A nanobody against a Lactobacillaceae phosphoesterase

The starting design was a nanobody that sat against a cluster of loops on a Lactobacillaceae phosphoesterase, using its framework face as well as its CDRs.

Target sequence: MKIVVVSDSHGDRAIIQELVNKYAGQVDAIFHCGDSELPADDPLVSQLRIVQGNMDFAEFPDHLVQEISGKRILLTHGHHQNVNGGMLNLELYARSLSADIVLFGHTHQLGAVFDDQMLFVNPGSIAYPRGQYAGLGGTYAIISMDQRNYTVQYYNRQFEPVANLELRFPF

Starting nanobody: QVQLVESGGGLVQPGGSLRLSCAASRSLGSFYIVGWYRQAPGKERESVASHSSTGTINYADSVKGRFTISRDNAKNTVYLQMNSLKPEDTAVYYCTTIDEELDEKSWGQGTQVTVSS

Predicted starting complex, target first:
Amino acid sequence: MKIVVVSDSHGDRAIIQELVNKYAGQVDAIFHCGDSELPADDPLVSQLRIVQGNMDFAEFPDHLVQEISGKRILLTHGHHQNVNGGMLNLELYARSLSADIVLFGHTHQLGAVFDDQMLFVNPGSIAYPRGQYAGLGGTYAIISMDQRNYTVQYYNRQFEPVANLELRFPF
Amino acid sequence: QVQLVESGGGLVQPGGSLRLSCAASRSLGSFYIVGWYRQAPGKERESVASHSSTGTINYADSVKGRFTISRDNAKNTVYLQMNSLKPEDTAVYYCTTIDEELDEKSWGQGTQVTVSS
């Protein structure tokens, strides 16, 4: 399994088009966690697994569940789960859906946590990053899986891996 | 809550023009999107045009080059200039806003646009 995860692009269509150009056909899916500000009829939408963020004028699904390589992947923006206030509501929601991997955004803060056999990944905002890693100027993530580990690698807007942001989680 | 009042709808011949207005009851916050949806009889509603506080403007493909969204910040008013109107533009047009500090979109009551010979 190899998936691309991006979020909170806030009208930066060009970077999303570049990401699709680079990875389409080379990964199992490209997920967008919401706040894309893309119009509903944009051709890019068909190239993405995309959900509604709180700042999306177009109407997209509130969540998606996708099964890839035997893993149930929940995609949600996180605003309905109040992720700015903590992770509890998102965790309860994800467990109710039997998710193995949870992809979310909204906070614009990158991070990955593996807890009780569930992997949570926020790719950060590719447009308006916040928090400890805001100085990187925007990020996305690639999640890969082998027989024993998830690997989460963060990338910058130049499509280069960010040193020291490769995270491995034994399962 | 913000209240939204649309005006400017009506009956127009194919090829004609209309200008829709939407007045907001108060100024919106630092991060917002204003725009227009429409719903034709028997069809699902669709986004038509939007204008974000950060400067992003989007149009549905079916209206590109014919419709122009604009904003008058002093009047808290957004406009939709509709040119070269076609019968398929016949719909109720709703002014719609998103404010980052609100959980839901706000909707106006709608204004009817009918394009018929």

All structures and changes in binding described here came from computational prediction, and none was measured at the bench. Residues are numbered sequentially along each chain, without an antibody numbering scheme.

Target F57 lay among binder I33, Y37, S47, S50, T96, I98 and K105, while binder I33, I98 and E100 covered target M55. Binder R45 formed a salt bridge with target E59, and binder N58 and D61 reached target E37, P39 and D41.

The first variant carried K105Q in CDR3, where the lysine had packed against target F57 and hydrogen-bonded to its backbone. It was predicted to bind much worse than the start. No reliable pose emerged, suggesting that this design depended on the lysine's reach or charge.

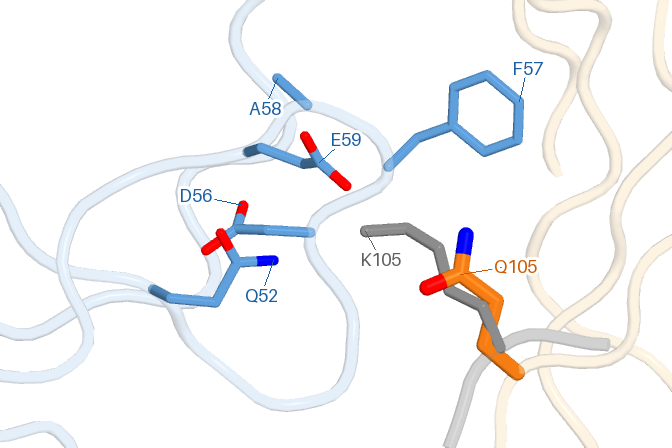
K105Q overlaid on the earlier pose near target F57 and E59, with the old side chain gray, the new one orange and target residues blue. Only one of the repeated predictions is pictured each time, with dashes for its possible hydrogen bonds; the text counts only contacts that most of the models share.

N58Y replaced a CDR2 asparagine that hydrogen-bonded to the backbone of target E37 and rested on target P39. The calculation strongly disfavored it and could not place the nanobody with confidence. A large ring probably cannot stand in for a compact amide there.

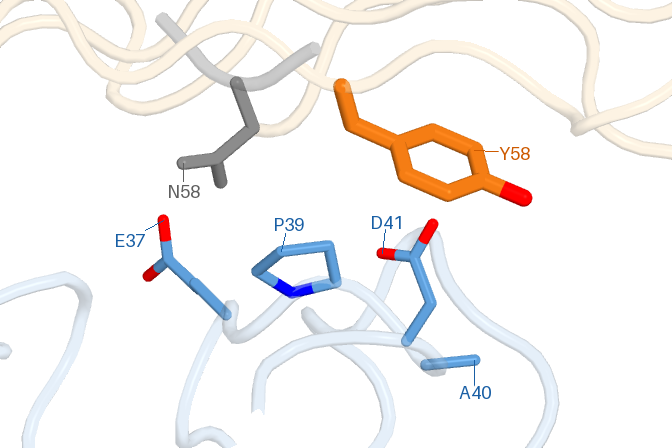
N58Y beside target E37 and P39.

F31T, S52Y and T96K came together. Binder F31 in CDR1 had grazed target M55, S52 in CDR2 had grazed target E37, and T96 in CDR3 had packed on target F57. This variant scored far above the start and became the running best. Binder T31 made no lasting contact, but Y52 lay against target E37 and F57, and K96 against F57, each also hydrogen-bonding to the F57 backbone. Binder T54 and T56 gained hydrogen bonds to target E37, while D61 and K105 lost their packing. The tyrosine plausibly linked two parts of the site, although the gain belonged to the three substitutions jointly.

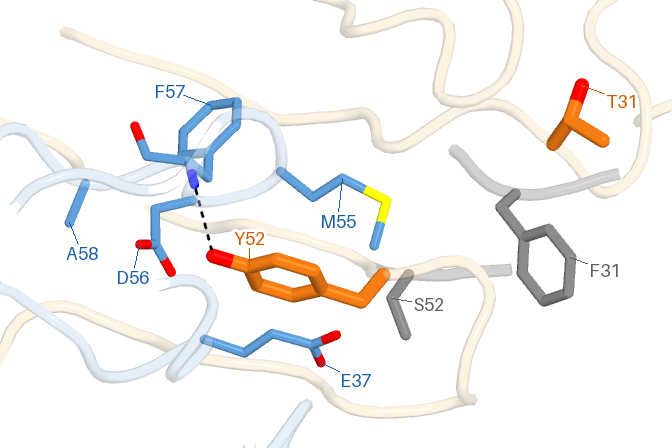
S52Y and F31T with target E37, M55 and F57.

The next variant combined S50G, T56N and K96R. Binder S50 and K96 had packed on target F57, with K96 also bonding to its backbone, and T56 had hydrogen-bonded to target E37. Predicted binding was much worse. All three replacements made only glancing contact. Binder Y32 reached target M55, but the R45 salt bridge, the T54 hydrogen bond and the I98 packing on target F57 disappeared. The interface seemed to loosen broadly, and no single substitution could be blamed.

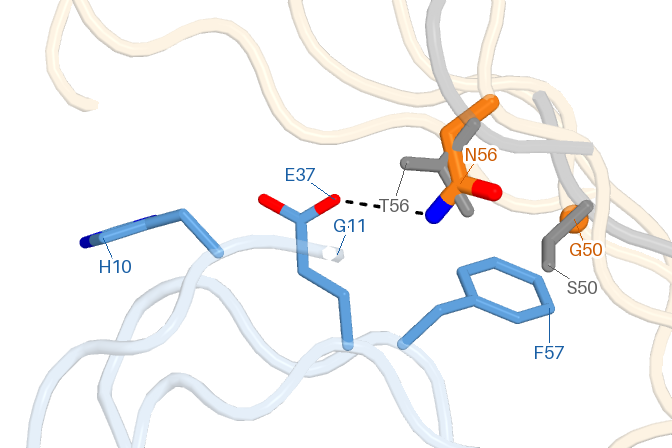
T56N and S50G near target G11, E37 and F57.

G35I added a branched side chain at a CDR1 glycine that had only brushed target F57. The variant fell far below the running best in the calculation and had no dependable pose. The glycine may have been leaving room for the target's ring.

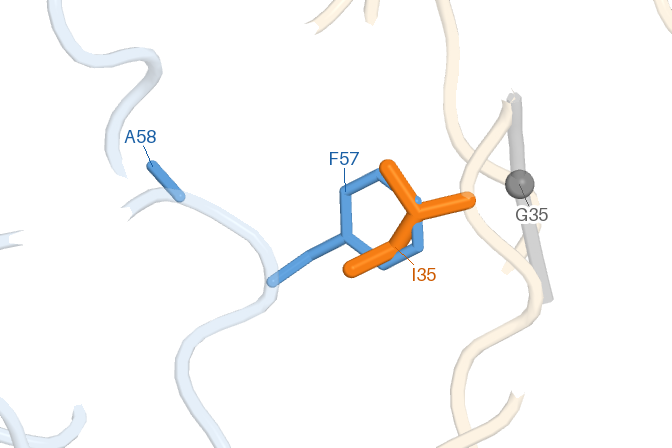
G35I overlaid on the earlier pose by target F57 and A58.

Y52T removed the ring that spanned target E37 and F57 and hydrogen-bonded to the F57 backbone. It was predicted to bind worse. The threonine packed on target E37 and bonded to it but no longer reached F57, and binder T56 and K96 lost their hydrogen bonds. This isolated a contribution from the tyrosine, probably its ability to touch both target residues.

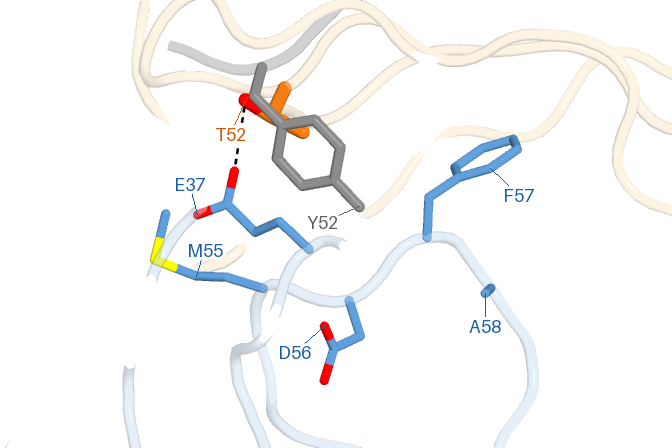
Y52T with target E37 and F57.

I33G stripped away a CDR1 side chain that had packed on target M55 and F57. The calculation favored it, and it became the running best. The glycine hardly met target F57, binder S47 lost its packing there, and K96 lost its hydrogen bond. However, binder Y52, T54 and D61 gained packing on target D56, E37 and D41, respectively. The isoleucine may have been bulky enough to keep its neighbors from settling.

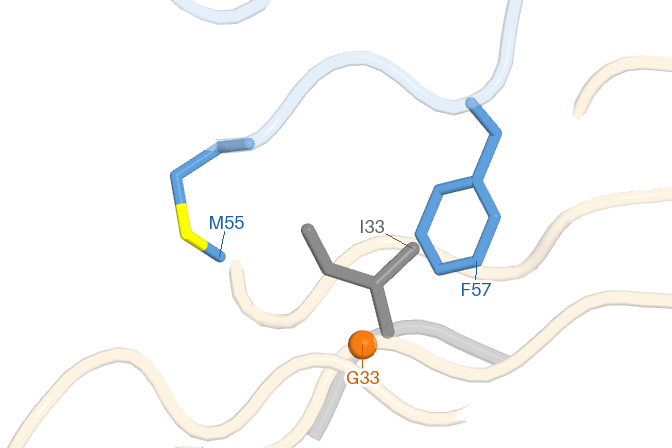
I33G beside target M55 and F57.

Y52W enlarged the ring that now lay on target E37, D56 and F57 and bonded to the F57 backbone. It scored far below the running best, with no trustworthy pose. The indole is wider than a phenol and lacks its hydroxyl, and either difference could have mattered.

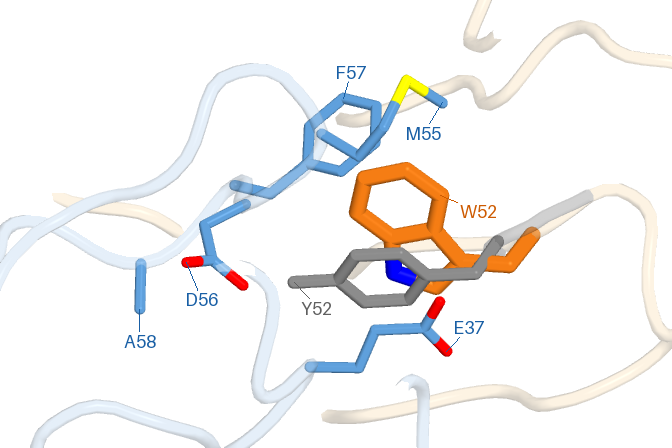
Y52W overlaid on the earlier pose near target E37, D56 and F57.

G33V put a side chain on the glycine that had been skimming target F57. Predicted binding was better, making this the running best. The valine packed on target F57, and neighboring binder Y32 gained hydrogen bonds to target H10 and E37 and packing on M55. Binder Y52 gave up target D56, and I98 gave up F57. One carbon smaller than isoleucine, valine apparently supplied hydrophobic contact without the crowding.

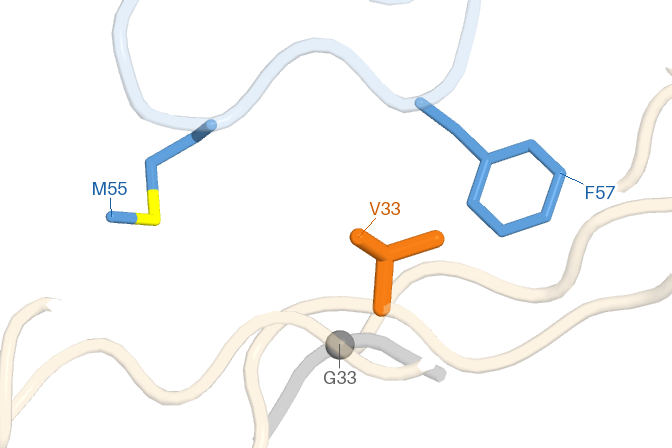
G33V next to target M55 and F57.

Y32F took the hydroxyl from the CDR1 tyrosine that hydrogen-bonded to target H10 and E37 and packed on E37 and M55. This variant scored below the running best. The phenylalanine kept no consistent contact at all, so the hydroxyl had probably been holding the ring in place.

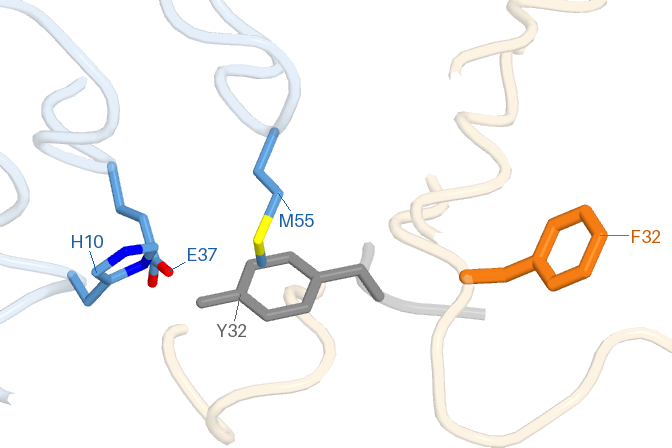
Y32F with target H10, E37 and M55.

N58F exchanged the asparagine on target P39 and the E37 backbone for a nonpolar ring. It was heavily disfavored by the calculation. The ring packed on target P39 but could not supply the hydrogen bond, and binder T54 and T56 lost their bonds to target E37, although K96 regained its bond to the F57 backbone. Together with N58Y, this suggested that a small polar side chain helps seat CDR2.

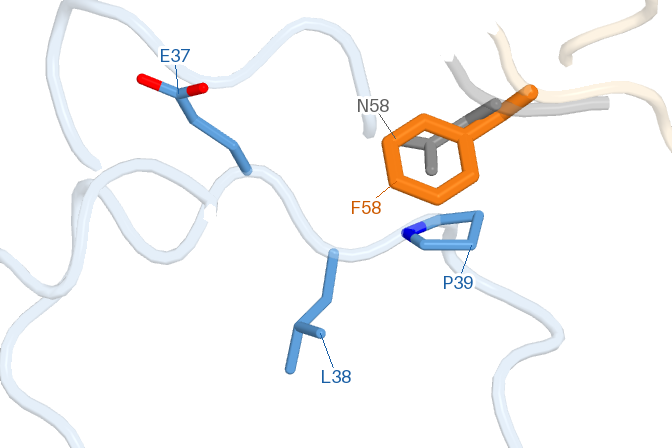
N58F against target E37, L38 and P39.

Y52W was then tried with valine at binder position 33, where the tyrosine packed on target E37 and F57 and bonded to the F57 backbone. The variant was predicted to bind worse. The tryptophan kept both packing contacts but bonded to the backbone of target M55 instead, and binder Y32 lost its hydrogen bonds and its M55 packing. The larger ring seemed to be accommodated at the expense of Y32.

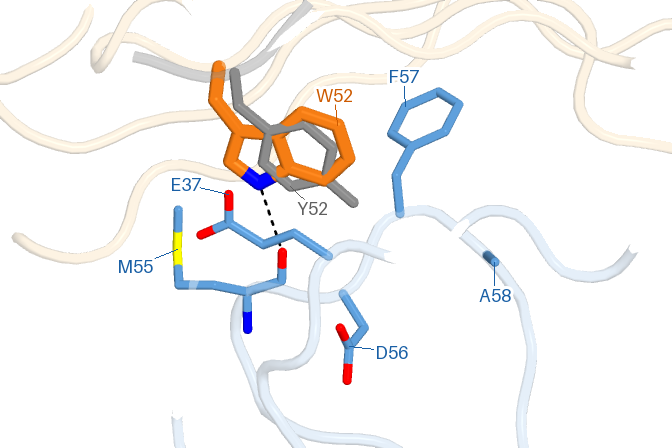
Y52W among target E37, M55 and F57.

G35I was also repeated on this running best, whose glycine still made only marginal contact with target F57. It scored far lower. The isoleucine did pack on F57, but the pose shifted, bringing binder V33 onto target M55 and taking Y32 off target H10, E37 and M55. Filling that space probably pushed the nanobody out of register.

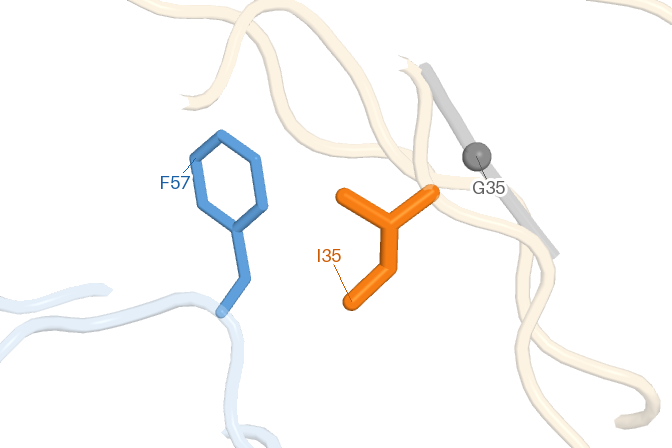
G35I near target F57, with the previous binder overlaid on the new pose.

Y52L, T54V and K105R followed as one variant. Binder Y52 had bridged target E37 and F57, T54 had packed on and bonded to target E37, and K105 by now only grazed target Q52 and N54. The calculation put it far below the running best and found no convincing pose. Losing two hydroxyls near the glutamate was a plausible cause, but the three effects could not be separated.

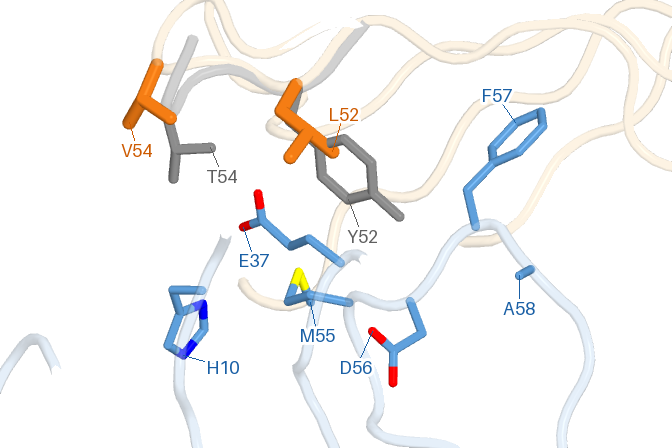
Y52L and T54V overlaid on the earlier pose near target E37 and F57.

S50L swapped a small CDR2 residue lying against target F57 for a larger hydrophobic one. Binding was predicted to be much worse, and the placement became uncertain. Leucine ordinarily suits a phenyl ring, but here it likely had no room.

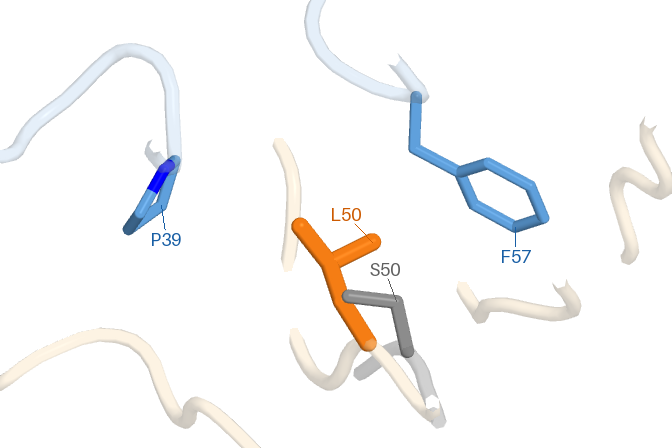
S50L near target P39 and F57.

G35L offered a side chain that branches farther from the backbone at the glycine bordering target F57. This variant was strongly disfavored and yielded no reliable pose. As with isoleucine, bulk was the likely problem.

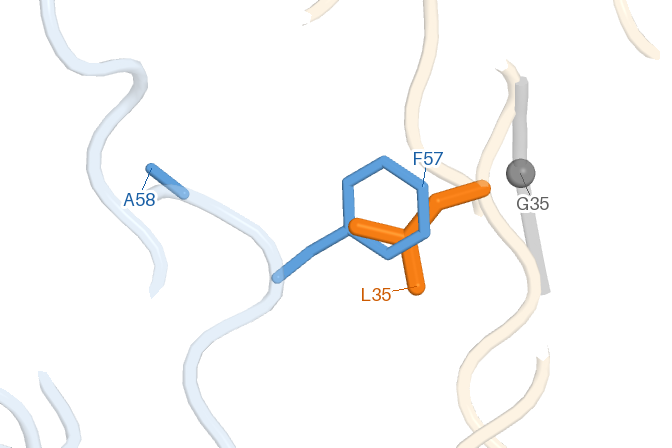
G35L overlaid on the earlier pose beside target F57 and A58.

K105H changed the lysine that lightly touched target Q52 and N54. It scored about level with the running best, which was retained. The histidine hydrogen-bonded to the backbone of target N54 without evident benefit. Position 105 seemed to matter less than at the start, perhaps because it no longer packed on target F57.

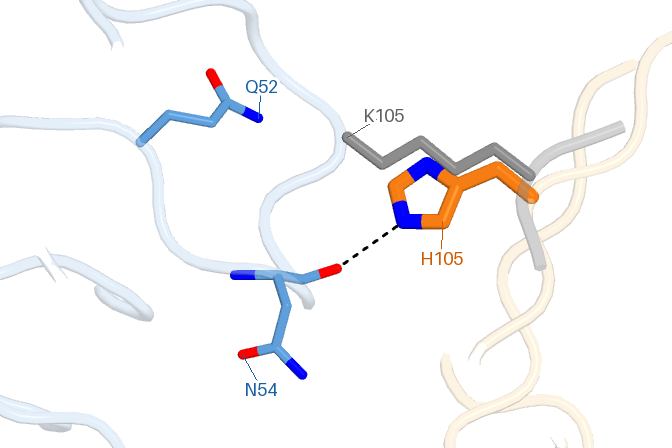
K105H with target Q52 and N54.

G35W placed an indole at the glycine on the edge of target F57. It was predicted to bind far worse, and no pose could be assigned with confidence. Like the aliphatic replacements, it probably intruded on space that the target's ring needed.

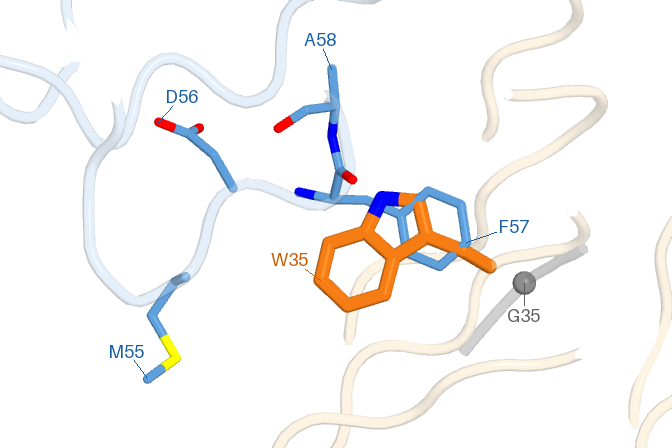
G35W overlaid on the earlier pose near target M55 and F57.

The best design overall was the G33V variant, which differed from the start by F31T, I33V, S52Y and T96K. It was predicted to bind far better than the start, with a confidently modelled interface.

Final nanobody: QVQLVESGGGLVQPGGSLRLSCAASRSLGSTYVVGWYRQAPGKERESVASHYSTGTINYADSVKGRFTISRDNAKNTVYLQMNSLKPEDTAVYYCKTIDEELDEKSWGQGTQVTVSS

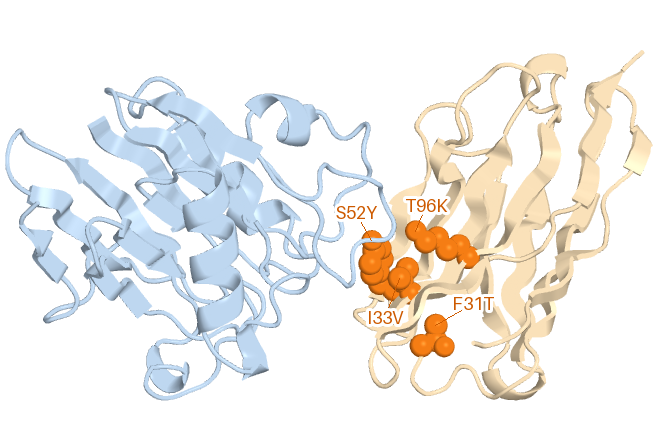
The final complex, with the target pale blue, the binder pale orange and side chains that differ from the start as orange spheres.

For this target, the predictions favor a snug pocket around target F57, lined by binder V33, Y37, S47, S50, Y52 and K96. Valine did best of the residues tried at position 33, glycine at 35 appears to keep the pocket open, and tyrosine at 52 spans target F57 and E37 better than threonine or tryptophan. Around target E37, the predictions favor hydrogen-bond donors: the hydroxyls of binder Y32, T54 and T56, and the amide of N58 for the backbone. Binder I98 and E100 on target M55, and R45 paired with target E59, persisted in the final design but were never varied. The calculation disfavors bulk at binder positions 35 and 50, aromatic rings at 58, and loss of the hydroxyl at 32.